Interviewer: The target is a bacterial DUF4258 domain-containing protein: MREVPNQIISLVKDHQVLFSAKARHQLDTGIFDSDDLIHSVLYGQVVKKERDEERAFHYKYTIIGPARSGITIYSCGKIVNLLEKAYFIITFHETR

The starting nanobody, numbered sequentially along its chain, is: EVQLVESGGGLVQAGGSLRLSCVASGIISGLTHMAWYRQPPGNERDWVATINGDLKFYADSVKGRFTVSRDNAKNTLYLQMNSLEPEDTATYYCWDVGRKIWGQGTLVTVSS

A model of the two together, with the target as the first chain:
């Protein structure tokens, strides 16, 4: 499975994206901003899809994709449905 | 001491093809995470393509026309450029992402 699901693409294009406390801290202190993460999901590839142990019928996605600069970002996220659907980015880091 | 040297640039008519090479010297290990950038005349350096392990990524402007690849036995990174357009005119640079080393560049000129 290599393509990012269309549902995730739609959420990310509409900026319906949430960040964990750790991810928000990294955005505030690192070299990537939220647009870089969005770009990395939009133009990325799914390298792992795994069941979310905390929620039945939900999946976590590991995506590798480029920031706007071309530097590749490794992120883990999942679709959540709180007040509205959003893509929740749990963690990310620059790839090796 | 590691150095990257690009070659294969030149003058080509629109619609034509070129293959760029980037040869690494002084490297013992392979070229796992590499990228191509280009600098059009009078402009900033723009990202073109990245290869990381088996994964390949492309800027929107070149997707479907350009292919990045490498031959670790030869310590060489390639960029196959097809269906070239005048807007592809630039100096092309290879970039070793892990080692943070730029090549010196090779000029590609695409004429109408």
């Amino acid at each position: 499975m290599r393509e990012v699901p269309n549902q995730i693409i739609s959420l990310v294009k509409d900026h319906q994206v949430l960040f964990s406390a750790k991810a928000r801290h990294q955005l505030d202190t690192g070299i990537f901003d939220s647009d870089d993460l969005i770009h990395s999901v939009l133009y990325g590839q799914v390298v792992k899809k795994e069941r979310d142990e905390e929620r039945a019928f939900h999946y976590k996605y590991t995506i590798i994709g480029p920031a706007r600069s071309g530097i590749t970002i490794y992120s883990c996220g999942k679709i959540v449905n709180l007040l509205e659907k959003a893509y929740f980015i749990i963690t990310f880091h620059e790839t090796r | 001491e590691v150095q990257l040297v690009e070659s294969g640039g030149g003058l080509v008519q629109a619609g034509g093809s070129l293959r760029l090479s980037c040869v690494a010297s002084g490297i013992i290990s392979g070229l796992t995470h590499m990228a191509w950038y280009r600098q059009p005349p009078g402009n900033e350096r723009d990202w073109v393509a990245t290869i990381n392990g088996d994964l390949k990524f492309y800027a929107d402007s070149v997707k479907g026309r350009f292919t990045v690849s490498r031959d670790n036995a030869k310590n060489t990174l390639y960029l196959q450029m097809n269906s070239l357009e005048p807007e592809d005119t630039a100096t092309y640079y290879c970039w070793d992402v892990g080692r943070k080393i730029w090549g010196q560049g090779t000029l590609v000129t695409v004429s109408s």

Designer: All structures and binding outcomes here come from prediction, not measurement.

Interviewer: What does Val97→His do in the binder's CDR3?

Designer: Predicted affinity is higher, and this becomes the current lead. Valine makes no steady contact, whereas the longer, polar histidine rests against target Ile71 and hydrogen-bonds to target Glu94. Binder Lys100 also gains a salt bridge to that glutamate.

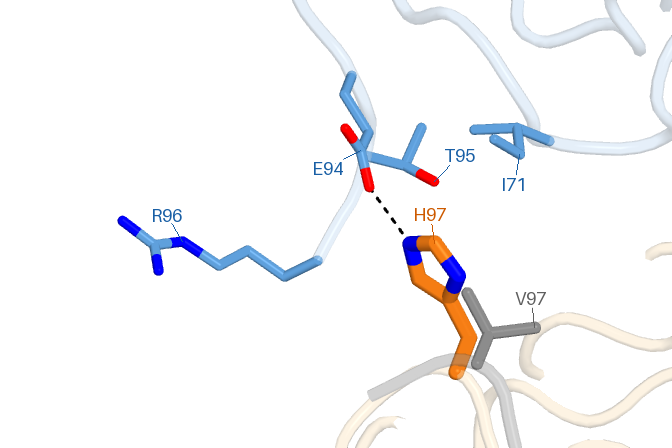
Val97→His beside target Ile71 and Glu94, with the old side chain gray, the new one orange and target residues blue. Here and below, any dashes link polar atoms that lie close in one sampled model; the text counts only contacts that most of the models share.

Interviewer: How about Asn52→Ile + His97→Val?

Designer: A large predicted loss, with no reliable placement on the target. Ile52 cannot make the hydrogen bonds that Asn52, in CDR2, forms with target Thr72 and Thr95, and Val97 undoes the previous step. The starting design docks with Val97, so isoleucine probably fits poorly.

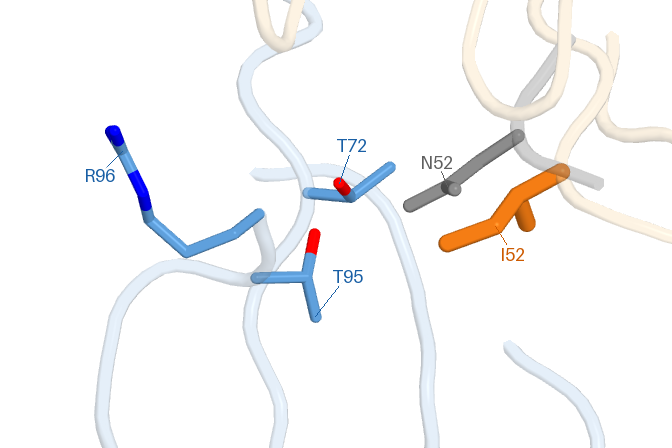
Asn52→Ile near target Thr72, Thr95 and Arg96.

Interviewer: And His33→Tyr + Gly53→Asn?

Designer: The pair is predicted to be beneficial and joins the current lead. In CDR1, histidine hydrogen-bonds to target Thr72 and the backbone of target Arg96. Tyrosine bonds to both the side chain and backbone of Thr72, while still touching Arg96. Neither residue at binder position 53 makes steady contact, though this step cannot apportion credit. The gain comes despite losing both links to target Glu94 and binder Leu55's contact with target Gln45.

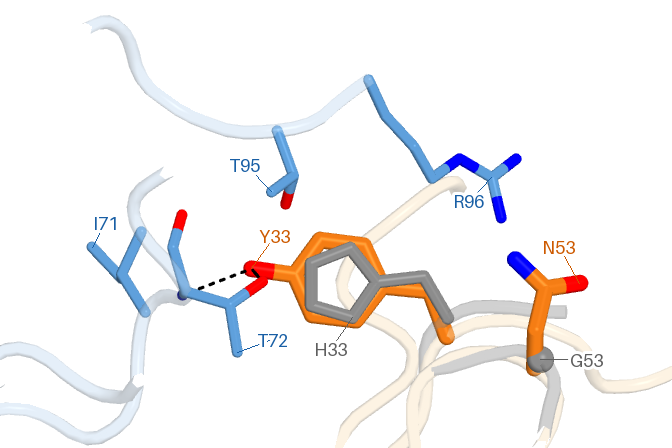
His33→Tyr + Gly53→Asn, with target Thr72 and Arg96.

Interviewer: What happens with Tyr33→His + His97→Val?

Designer: The binder is much less likely to bind, by the model. His33 trades the bond to target Thr72's backbone for one to target Arg96's, and Val97 loses touch with target Ile71. Binder Leu55 regains target Gln45, but Asn53, the only remaining change from the start, apparently cannot sustain the gains alone.

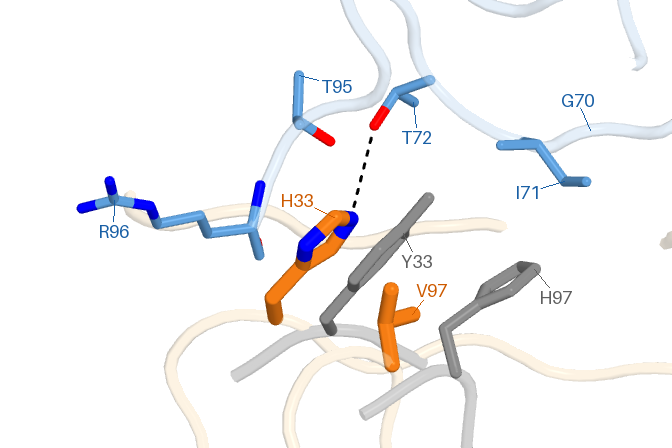
Tyr33→His + His97→Val near target Ile71, Thr72 and Arg96.

Interviewer: What about Tyr33→Pro + Leu55→Arg?

Designer: This is predicted to be strongly deleterious, and no convincing complex forms. Proline lacks the hydroxyl that reaches target Thr72. Arginine puts a charge where Leu55, in CDR2, touches the nonpolar target residues Met1 and Ile64. Either could be responsible.

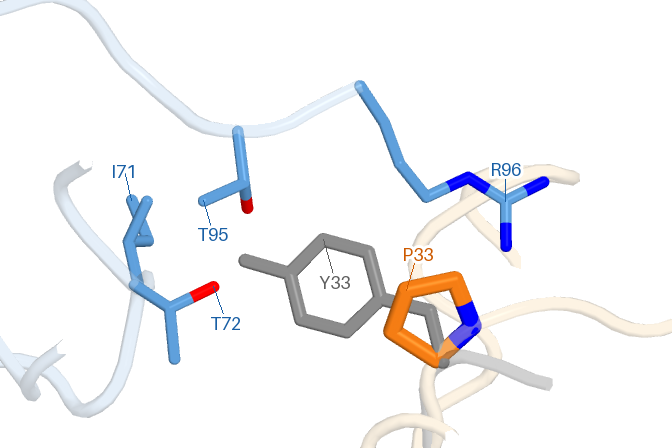
Tyr33→Pro laid onto the earlier pose, near target Thr72 and Arg96.

Interviewer: How does Asn52→Phe + Gly98→Arg fare?

Designer: Predicted affinity rises, and both substitutions enter the current lead. Phe52 gives up hydrogen bonds to target Thr72 and Thr95 and lays its ring against target Ile64 and Thr95. In CDR3, Arg98 reaches the backbone of target Arg96, where glycine had no steady contact. Binder Tyr33 also settles against target Thr72. Added nonpolar contact and the new hydrogen bond may both help.

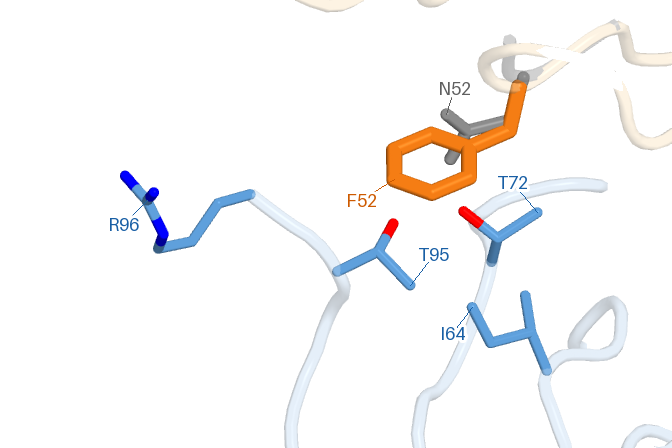
Asn52→Phe beside target Ile64, Thr72 and Thr95.

Interviewer: And Tyr33→His by itself?

Designer: That is a predicted loss. Histidine keeps a hydrogen bond to target Thr72, touches Thr95 and bonds to Arg96's backbone, but loses tyrosine's backbone bond and close fit at Thr72. Binder His97 regains target Glu94, while binder Asp60 loses target Tyr43 and binder Arg98 loses target Arg96. Tyrosine's longer reach seems to suit the whole interface better.

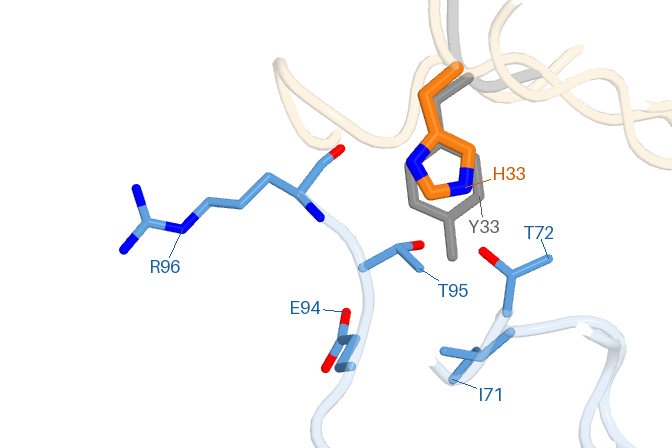
Tyr33→His near target Thr72, Thr95 and Arg96.

Interviewer: What comes of Tyr33→Asp + Phe57→Gln?

Designer: Predicted affinity falls sharply, and the binding position becomes uncertain. Phe57, in CDR2, covers a broad target patch formed by Gly44, Gln45, Ile64, Gly65, Pro66 and Thr72. Polar glutamine is probably a poor replacement there, and aspartate is much shorter than Tyr33. The two effects cannot be separated.

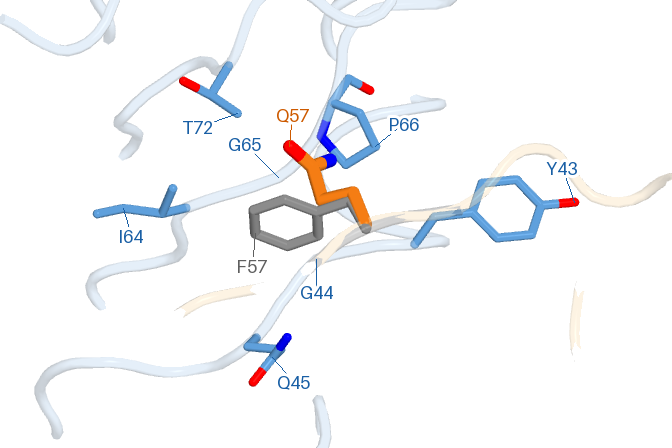
Phe57→Gln laid onto the earlier pose, near target Ile64, Gly65 and Pro66.

Interviewer: What does Leu55→Phe do?

Designer: It makes the design less likely to bind, by the model. Leucine touches target Met1 and Ile64. The ring keeps Ile64 but exchanges Met1 for target Gln45 and Val47, and binder Tyr33 no longer sits snugly against target Thr72. The extra bulk may shift the fit nearby.

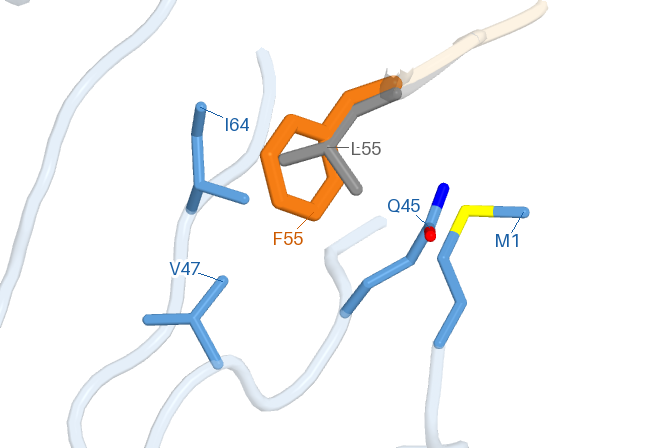
Leu55→Phe among target Met1, Gln45, Val47 and Ile64.

Interviewer: And Phe57→Ile?

Designer: The predicted loss is large, with no dependable docking. This single substitution suggests that hydrophobicity is not enough. A flat ring can lie over target Gly44, Gly65 and Pro66, where the glycines leave the backbone accessible, and branched isoleucine probably cannot cover that surface.

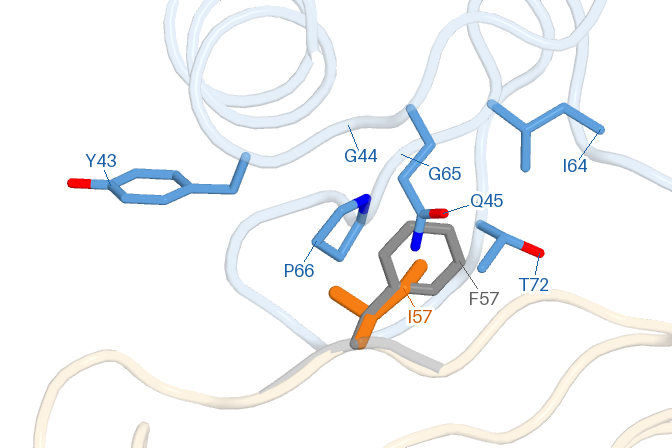
Phe57→Ile laid onto the earlier pose, near target Gly44, Gly65 and Pro66.

Interviewer: How about Phe52→His?

Designer: Predicted affinity is lower. Histidine still touches target Thr95 and adds hydrogen bonds to it and to target Arg96's backbone, but it loses target Ile64. That nonpolar contact appears to be worth more than the added bonds.

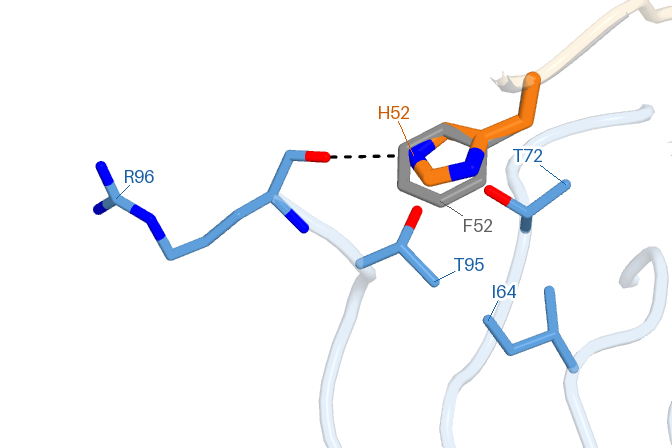
Phe52→His near target Ile64, Thr95 and Arg96.

Interviewer: What about Phe52→Asn + Arg98→Gln?

Designer: Together they are predicted to be deleterious. Asn52 recovers its hydrogen bonds to target Thr72 and Thr95 but gives up the ring's contact with target Ile64. Gln98, shorter than arginine, no longer holds target Arg96's backbone. Both changes may contribute.

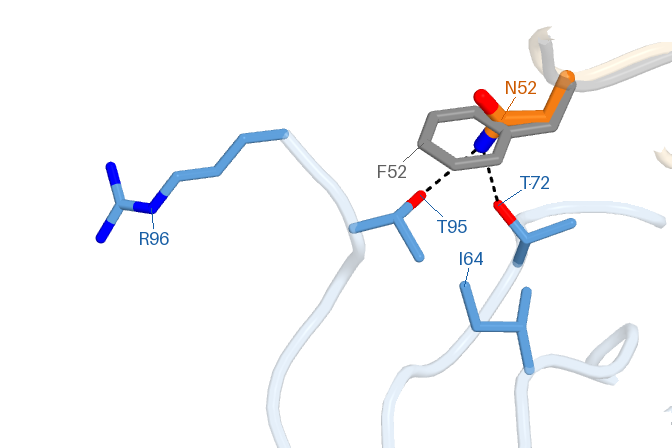
Phe52→Asn near target Ile64, Thr72 and Thr95.

Interviewer: And Phe57→Leu + Arg98→Asp?

Designer: By the model, this variant is far less likely to bind, and it finds no well-defined position. Leucine lacks the flat face that Phe57 presents around target Gly65 and Pro66. Aspartate reverses the charge and cannot donate arginine's hydrogen bond to target Arg96's backbone. Either might explain the result.

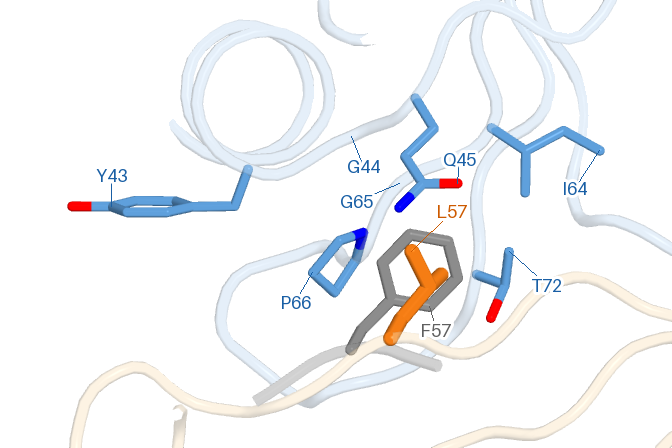
Phe57→Leu laid onto the earlier pose, near target Ile64, Gly65 and Pro66.

Interviewer: What happens with Thr50→Gln?

Designer: A large predicted loss follows, leaving no trustworthy complex. Thr50, in CDR2, hydrogen-bonds to the backbone of target Gly70. Glutamine can form hydrogen bonds too, but is probably too long for such a close approach.

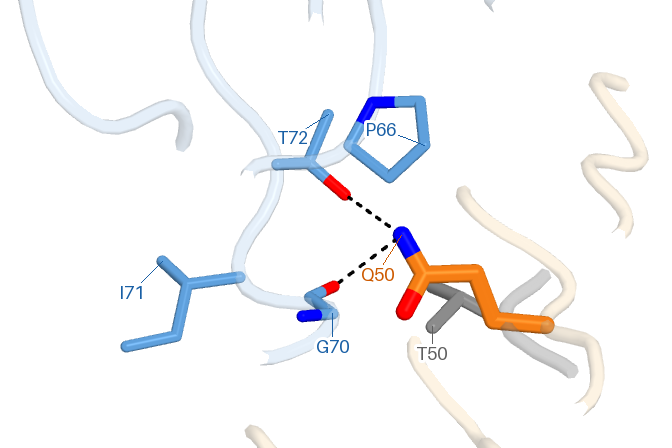
Thr50→Gln near target Pro66, Gly70 and Thr72.

Interviewer: How does Lys56→Asp + Phe57→Ile fare?

Designer: Predicted affinity is far lower, again without a credible placement. Lys56, in CDR2, bonds to target Gln45 through its own backbone, which aspartate could in principle also do. Ile57 alone already disrupts the modelled complex, so this says little about binder position 56.

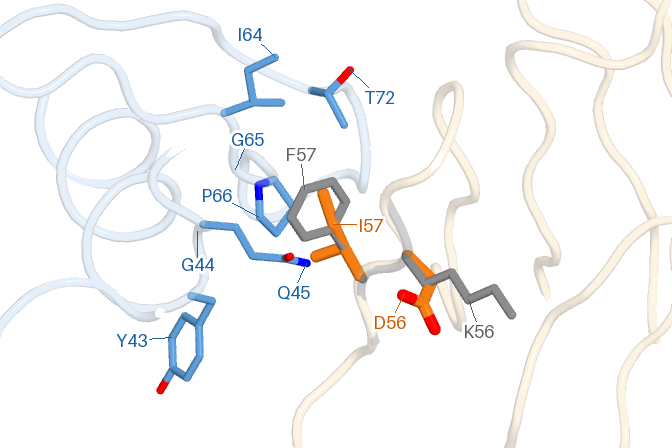
Lys56→Asp + Phe57→Ile laid onto the earlier pose, near target Gln45, Ile64 and Pro66.

Interviewer: And Thr50→Asp + Phe52→Tyr?

Designer: The combination is predicted to be very deleterious, and the docking is unresolved. Aspartate replaces the hydroxyl beside target Gly70's backbone with a charge that may be costly to bury. Tyrosine adds a hydroxyl to the ring lying against target Ile64 and Thr95. Neither effect is isolated.

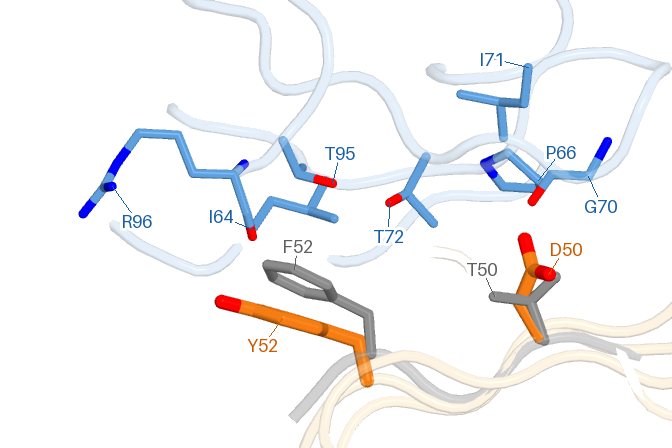
Thr50→Asp + Phe52→Tyr laid onto the earlier pose, near target Ile64, Gly70 and Thr95.

Interviewer: What about Phe52→Tyr + Leu55→Arg?

Designer: The design is much less likely to bind, by the model, with no clear binding mode. Both original residues touch target Ile64, and both replacements bring polar groups toward that hydrophobic spot. Each has also appeared in another heavy predicted loss, but never alone.

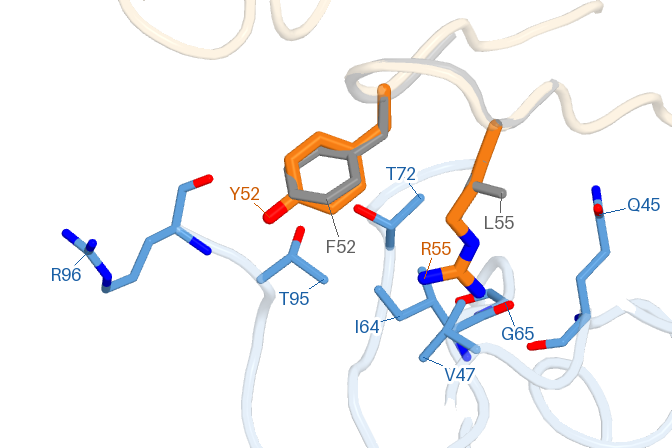
Phe52→Tyr + Leu55→Arg laid onto the earlier pose, near target Val47, Ile64 and Thr95.

Interviewer: And Phe52→Tyr + Phe57→Tyr?

Designer: Predicted affinity drops steeply, and the model cannot place the binder reliably. Both rings remain and only hydroxyls are added, so at least one of these sites around target Ile64 probably lacks room or a bonding partner for that group.

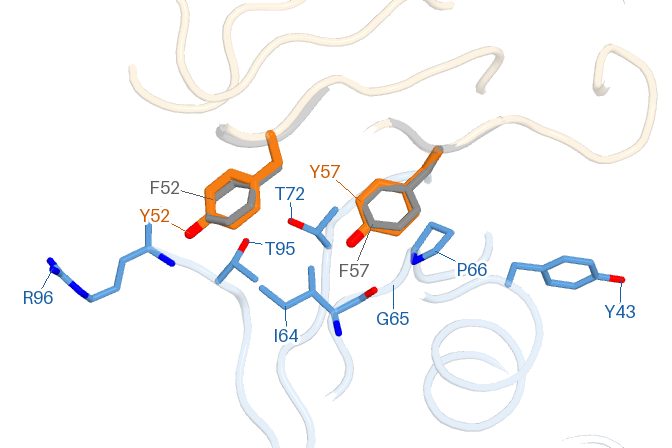
Phe52→Tyr + Phe57→Tyr laid onto the earlier pose, near target Ile64, Pro66 and Thr95.

Interviewer: Which design comes out best overall?

Designer: The one carrying His33→Tyr + Asn52→Phe + Gly53→Asn + Val97→His + Gly98→Arg. It is far more likely to bind than the start, by the model, and its interface is confidently predicted.

Its sequence is: EVQLVESGGGLVQAGGSLRLSCVASGIISGLTYMAWYRQPPGNERDWVATIFNDLKFYADSVKGRFTVSRDNAKNTLYLQMNSLEPEDTATYYCWDHRRKIWGQGTLVTVSS

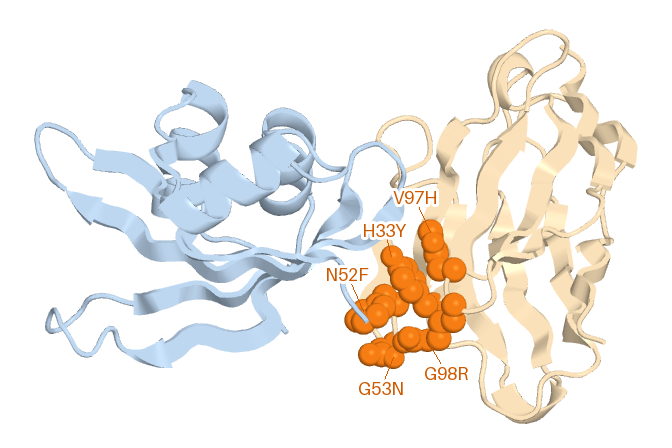
The final complex, with the target pale blue, the binder pale orange and side chains that differ from the start as orange spheres.

Interviewer: What does this target want from a binder?

Designer: The predictions favor nonpolar CDR2 side chains around target Ile64: a flat phenylalanine at 57, another at 52 and leucine at 55. They favor tyrosine at 33 to hydrogen-bond with target Thr72, and a small hydroxyl-bearing threonine at 50 for target Gly70's backbone. In CDR3, they favor His97 against target Ile71 and probably Arg98 reaching target Arg96's backbone, though Arg98 is never changed alone.

The binder's framework also contributes, although no step varies it. Trp47 lies against target Pro66, Ser69 and Gly70, Tyr37 bonds to target Ser69's backbone, and Asp60 engages target Tyr43.

The predictions argue against isoleucine at 57, histidine at 33 or 52, phenylalanine at 55 and glutamine at 50. Combined substitutions also suggest, less firmly, avoiding isoleucine at 52 and keeping charges and extra hydroxyls away from the nonpolar patch around target Ile64.